Interviewer: One aspartate in our target, shikimate kinase from a Planctomycetaceae bacterium, meets the binder's very last residue. The target reads: MNVVLIGYRGTGKSTVAERLSEKTKMPWVDADAALETLAGSSIKNIFSERGESAFRDLETTVLTDLIKRDEWILALGGGVILRPENRHTLTQTSPVFWLTAEVETIRSRLSQDPNTKQRRPKLTPGGGVDEIRELLEQRAPFYQQCADHTVATDEKTADAIADQIIERLKNIETLR

The starting minibinder reads: SEERLERLRELALEYIEIFGDLAANAPGAAGERAFEVYLIFFSFYENGEPFDKLTEEEFEEMFDDFLDEYIEANR

This is the structural model for those sequences.
Amino acid sequence: MNVVLIGYRGTGKSTVAERLSEKTKMPWVDADAALETLAGSSIKNIFSERGESAFRDLETTVLTDLIKRDEWILALGGGVILRPENRHTLTQTSPVFWLTAEVETIRSRLSQDPNTKQRRPKLTPGGGVDEIRELLEQRAPFYQQCADHTVATDEKTADAIADQIIERLKNIETLR
Amino acid sequence: SEERLERLRELALEYIEIFGDLAANAPGAAGERAFEVYLIFFSFYENGEPFDKLTEEEFEEMFDDFLDEYIEANR
């Protein structure tokens, strides 16, 4: 049985996956990192040189490969649920946990990320918060379709989130 | 210099194509954002402003920032 984490960026999927791995002794993988390894190139170079469609093709390939594992924690990319075939794959996989956060929590976490600390020109009214909200609203039905469980991450540590997931995993094993 | 400006225009054409493709293939807010960035580079390609005084490195960094923003929002 794998443990699958989905959710938008800024919900802490990789950090939670790492904490879960430490507590359960299960190995974990970040799907975007696995994608870069498979491609032999960074995601940025894939987007700029080959386009988003090529990234999405690789994303599907990685998902198909990762779900063949057993007893792994799989932290999937935020856009993995965009393609119908990937949603179908995820609905055949259990358990899938959707990590959620409010828009402001996501924005705050992203502004503190060293990879995004470089200044960016302000390009739209609303300053990024409206963009995050729109993307979350568009994706939320897809996350909901794929998830077996929802875990709110707002104002929680990665440890607390991991503990909550572990408790739910124990309940799943009891019912099985 | 004129050589620098010519090089910036060549880069802008490349960036126009990249963001044009992103805009065409992404629905909703993601596509709208990619299209806004496309228009920024297209305006520079057509008019030379406001980026005509940037170094090649500064111009490339600006593109990298826009692309990073898009990827982080959409991947």

Designer: That is D32. Below, residues with a letter and number belong to the target, and numbered positions to the binder. Every structure and binding effect here is computed, not measured. Each mutant is compared with the baseline, the best design so far.

Interviewer: Take E to F at position 36 and R to F at position 75. The glutamate grazes T124; the arginine pairs with D32, rests on F55 and hydrogen-bonds through its backbone to G78 and G79. What happens to binding?

Designer: Predicted binding decreases, with no reliable pose. Phenylalanine cannot form the salt bridge, though either swap could be responsible.

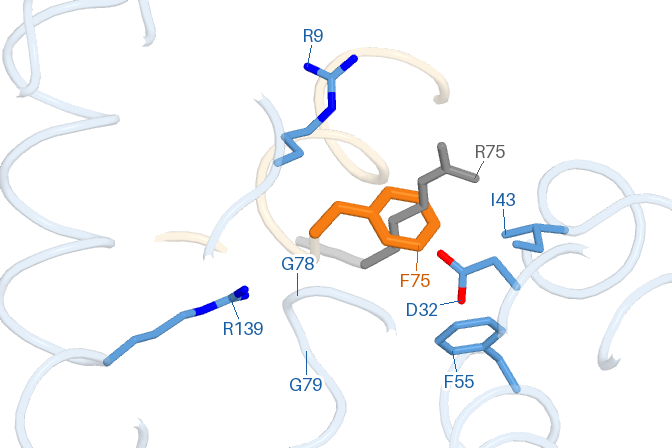
R to F at position 75 near D32 and F55, with the old side chain gray, the new orange and target residues blue. In every panel, a dashed line is a polar contact in that particular model; the text goes by what most predictions agree on, which may be fewer bonds.

Interviewer: Now L to V at position 22, which brushes F47 and E52, and A to G at position 73, whose backbone bonds to Y8. Tighter or looser?

Designer: Looser in prediction, and the placement is uncertain. Glycine may destabilize helix 4.

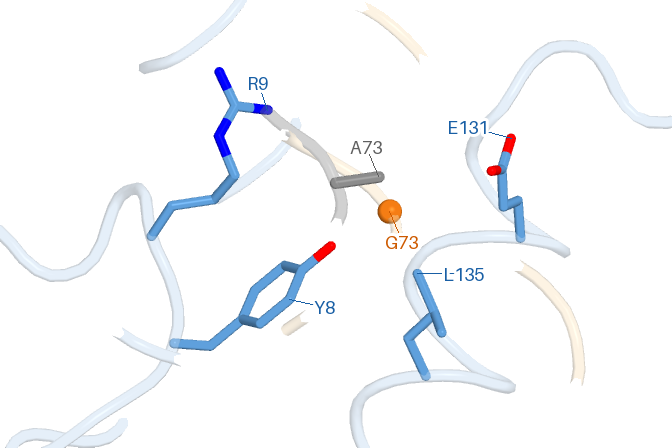
A to G at position 73, overlaid on the earlier pose near Y8 and R9.

Interviewer: Rate N to E at position 25, without steady contacts, and A to L at position 29, against E134.

Designer: The pair helps predicted binding and becomes the baseline. Helix 1's glutamate hydrogen-bonds to S53 and the backbone of E52. Helix 2's leucine spans E131, E134 and L135, plausibly burying more surface.

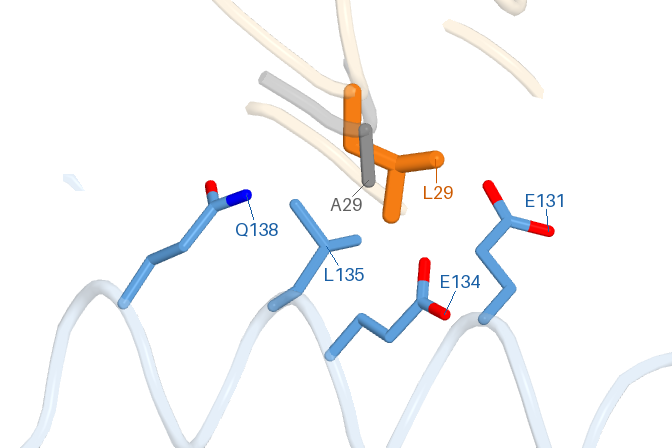
A to L at position 29 beside E131, E134 and L135.

Interviewer: What does L to S at position 29, on that same patch, do?

Designer: Modelled binding decreases, and no dependable pose emerges. Small, polar serine probably leaves L135 uncovered.

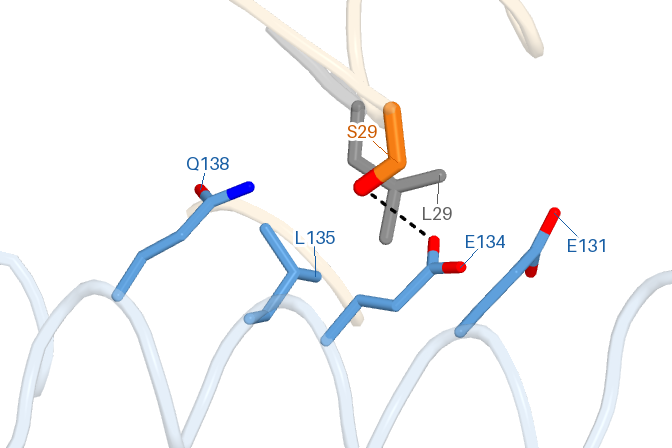
L to S at position 29 beside E131, E134 and L135.

Interviewer: Try F to Y at position 66, against P121 and L123, and N to A at position 74, backbone-bonded to R56 and R139. Tighter or looser?

Designer: Predicted tighter, so both stay. Tyrosine lies against R120 and hydrogen-bonds to P121's backbone, which phenylalanine's ring cannot do. Alanine keeps its backbone bonds and touches F47. Either could explain the gain.

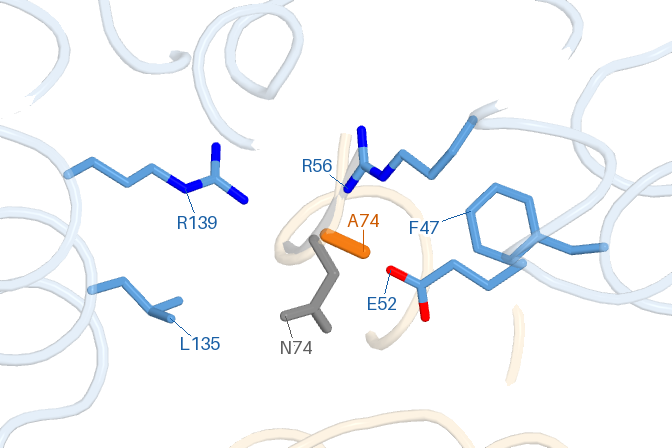
N to A at position 74 among F47, R56 and R139.

Interviewer: Rate E to D at position 72 and A to L at position 73, whose backbones bond to R9 and R139 respectively.

Designer: They hurt predicted binding badly. Aspartate gains a salt bridge with R9 and leucine reaches L135, but hydrogen bonds to S53 and T124 vanish elsewhere. Added bulk may nudge the binder aside.

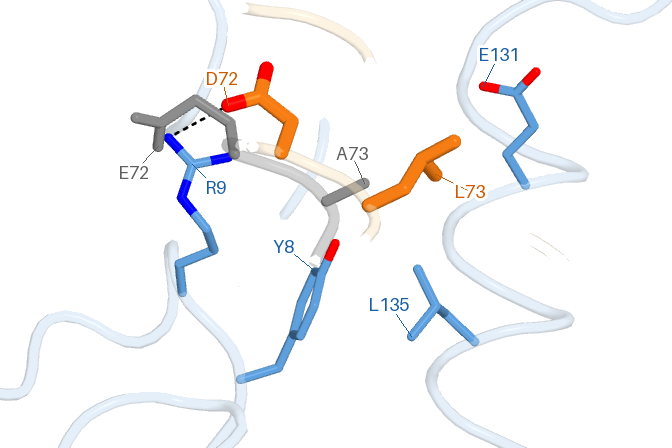
E to D at position 72 and A to L at position 73 near R9 and L135.

Interviewer: Consider R to K at position 33, which contacts L123, T124 and E131, and A to M at position 74, against F47. How does binding respond?

Designer: It decreases in the model. Lysine forms its salt bridge with E134 instead of E131, methionine loses F47, and position 36 releases L123 and T124. Methionine may be too long here.

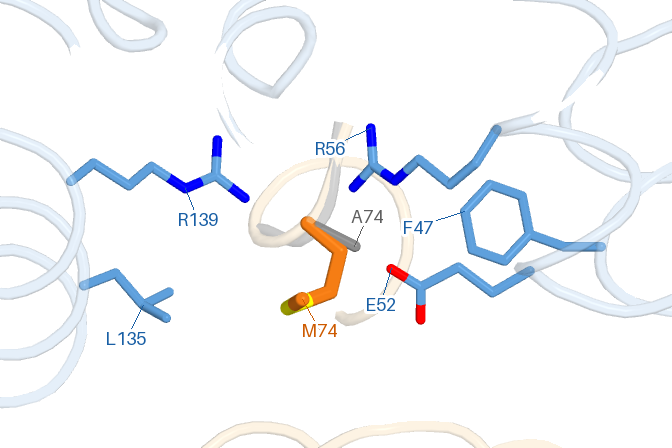
A to M at position 74 near F47, R56 and R139.

Interviewer: Is R to Y at position 75, the partner of D32 and F55, tighter or looser?

Designer: Far looser by prediction, without a credible pose. This swap stands alone, suggesting a ring cannot replace arginine's charge and flexible reach.

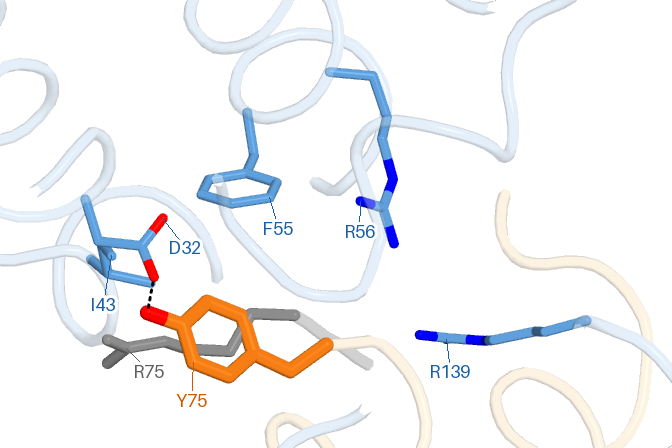
R to Y at position 75 near D32 and F55.

Interviewer: Rate A to S at position 26, skimming E52, with R to K at position 33, by L123, T124 and E131, and E to D at position 72, by R9.

Designer: They help predicted binding, and all carry forward. Serine still only skims E52. Lysine pairs with E131 and bonds to P125's backbone, while aspartate pairs with R9. Both appeared in losing mutants, so their companions there may have been the trouble.

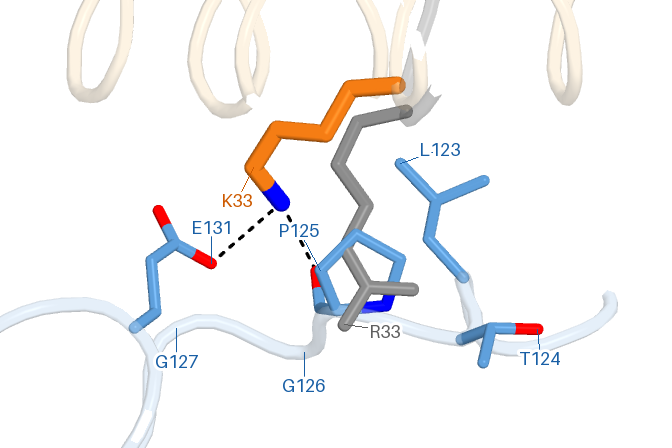
R to K at position 33 beside P125 and E131.

Interviewer: What about A to L at position 73 alone, where the backbone holds R139?

Designer: Expected binding decreases. Leucine keeps that bond and touches E131, but helix 2 loses contacts with P125, L123 and T124. That supports the crowding explanation.

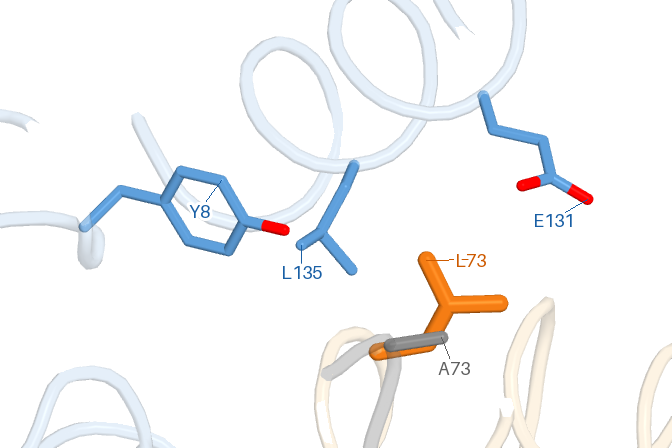
A to L at position 73 near E131 and L135.

Interviewer: Combine L to N at position 29, D to Y at position 64, D to I at position 72 and A to E at position 74. The originals touch L135, K44, R9 and F47 respectively. Tighter or looser?

Designer: Much looser, the prediction says, with no trustworthy placement. Two salt-bridging acids and two nonpolar side chains go at once, so I can't single one out.

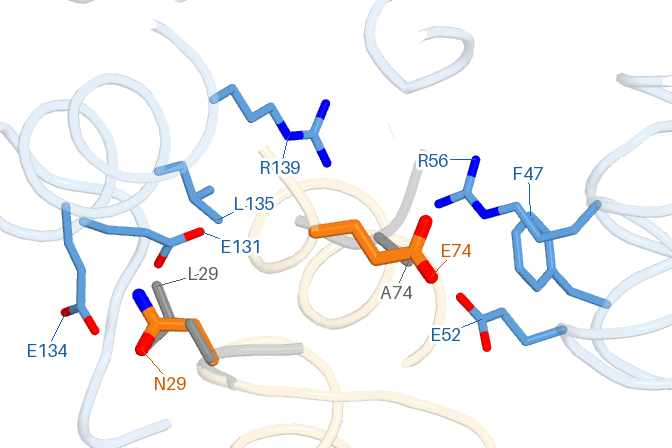
L to N at position 29 and A to E at position 74, overlaid on the earlier pose near L135 and F47.

Interviewer: Rate E to H at position 25, bonded to E52 and S53, and R to M at position 75, paired with D32.

Designer: They hurt computed binding. Histidine hardly reaches E52. Methionine nestles against I43, F47 and F55, but that packing apparently cannot repay the lost hydrogen bonds and salt bridge.

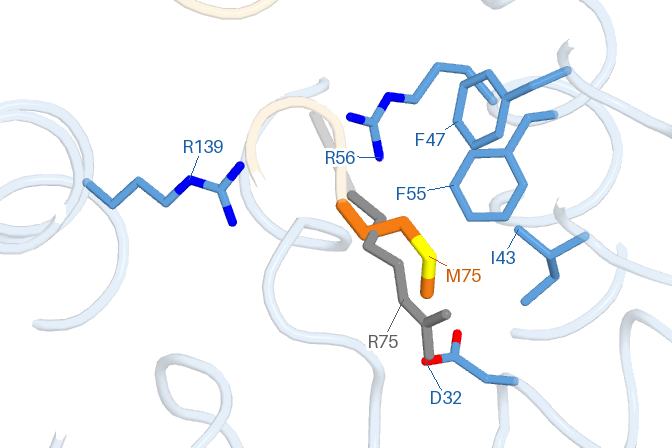
R to M at position 75 among D32, I43, F47 and F55.

Interviewer: What follows from E to R at position 58, paired with R119, and Y to I at position 66, touching R120, P121 and L123?

Designer: Predicted binding drops sharply and the binder shifts. Arginine bonds to R119's backbone, but sets like charges together. Isoleucine keeps only R120. Both changes plausibly weaken the hold on this target loop.

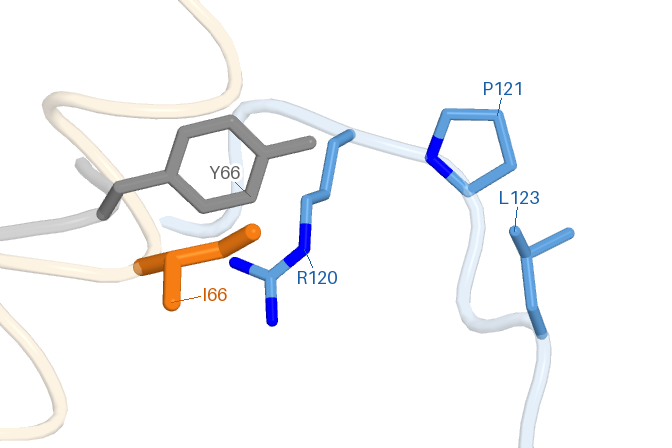
Y to I at position 66 beside R120, P121 and L123.

Interviewer: Take L to Y at position 22, on F47 and G51, and A to F at position 74, also on F47. Tighter or looser?

Designer: Modelled as far looser, with no convincing pose. There may be too little room around F47 for these rings.

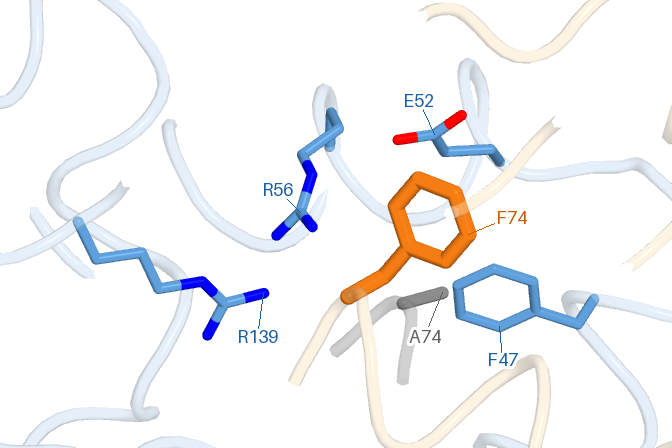
A to F at position 74 near F47 and R56.

Interviewer: Rate L to Q at position 39, which has no lasting target contact.

Designer: It helps predicted binding and joins the baseline. Glutamine makes no lasting contact either, so the interface doesn't explain it.

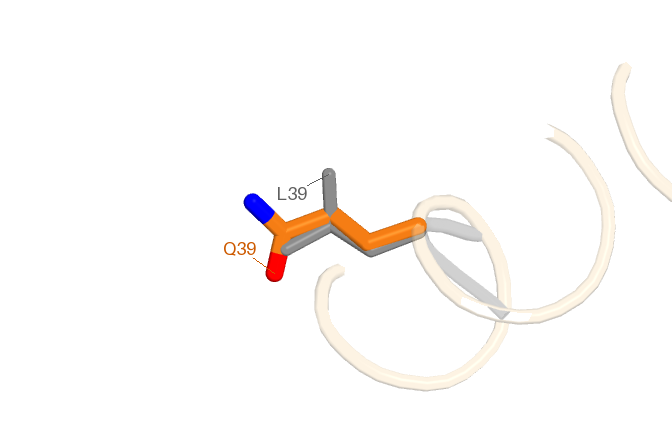
L to Q at position 39, with no target residue close enough to draw.

Interviewer: How does binding respond to I to K at position 40, against P121, and D to L at position 64, paired with K44?

Designer: It falls steeply in prediction, leaving no reliable pose. Putting charge against proline and removing lysine's acidic partner could each be costly.

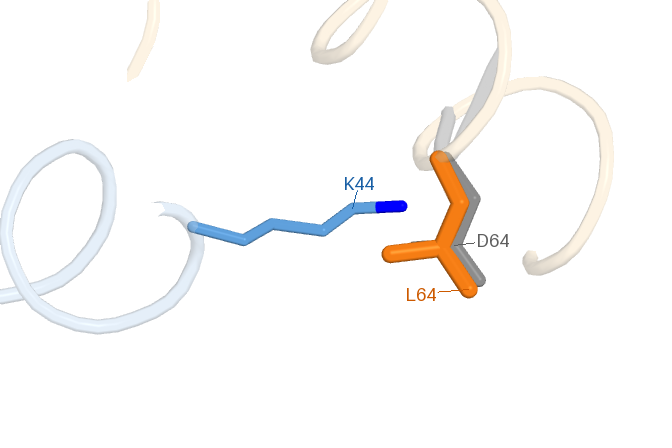
D to L at position 64, overlaid on the earlier pose beside K44.

Interviewer: Try E to K at position 14, D to V at position 21, F to K at position 42 and L to F at position 54. None touches the target steadily. Tighter or looser?

Designer: Predicted tighter, and all are kept. Phenylalanine, in a binder loop, lies against R119, valine grazes G51, and the lysines make no steady contact. A ring against arginine is favorable chemistry, but no swap is tested alone.

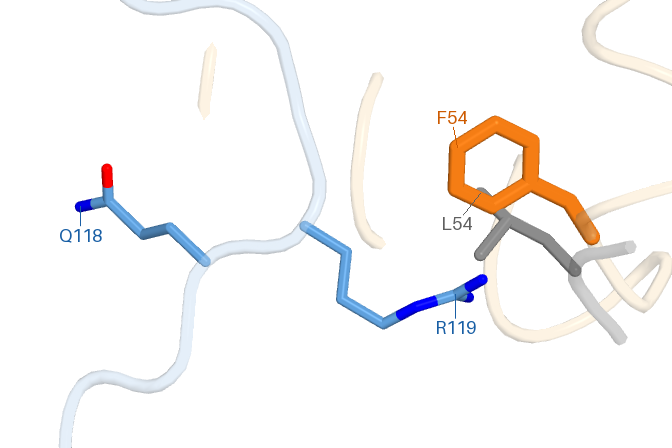
L to F at position 54 beside Q118 and R119.

Interviewer: Which design is best overall?

Designer: That last mutant, predicted to bind far better than the start, with a confident interface: SEERLERLRELALKYIEIFGVLAAESPGLAGEKAFEVYQIFKSFYENGEPFDKFTEEEFEEMFDDYLDEYIDAAR

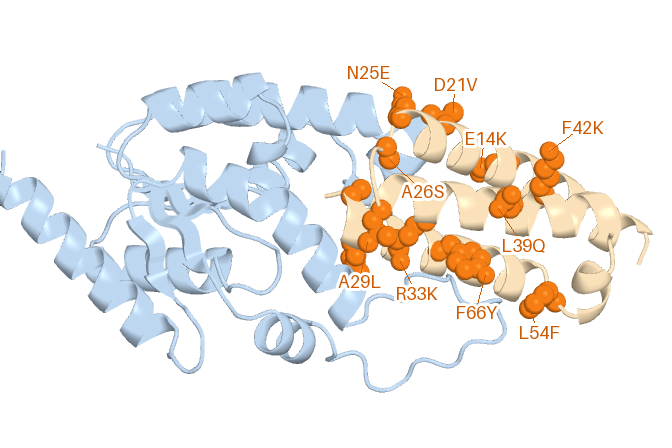
The final complex, target pale blue and binder pale orange, with side chains changed from the start as orange spheres.

Interviewer: So what does this target want?

Designer: The predictions favor matched charges: arginine at position 75 for D32, lysine at 33 for E131, and acids at 64 and 68 for K44, 72 for R9, 58 for R119, and 65 and 69 for R120. They favor leucine at 29 over L135, leucine at 22 on F47, and glutamate at 25 for S53. Along the target's R119 loop, the best design places phenylalanine at 54, tyrosine at 66 and isoleucine at 40. Positions 73 and 74 fare best as alanine, with their backbones doing the hydrogen bonding. Avoid bulk there, polar residues at 29, and trading salt bridges for greasy side chains, especially at 75.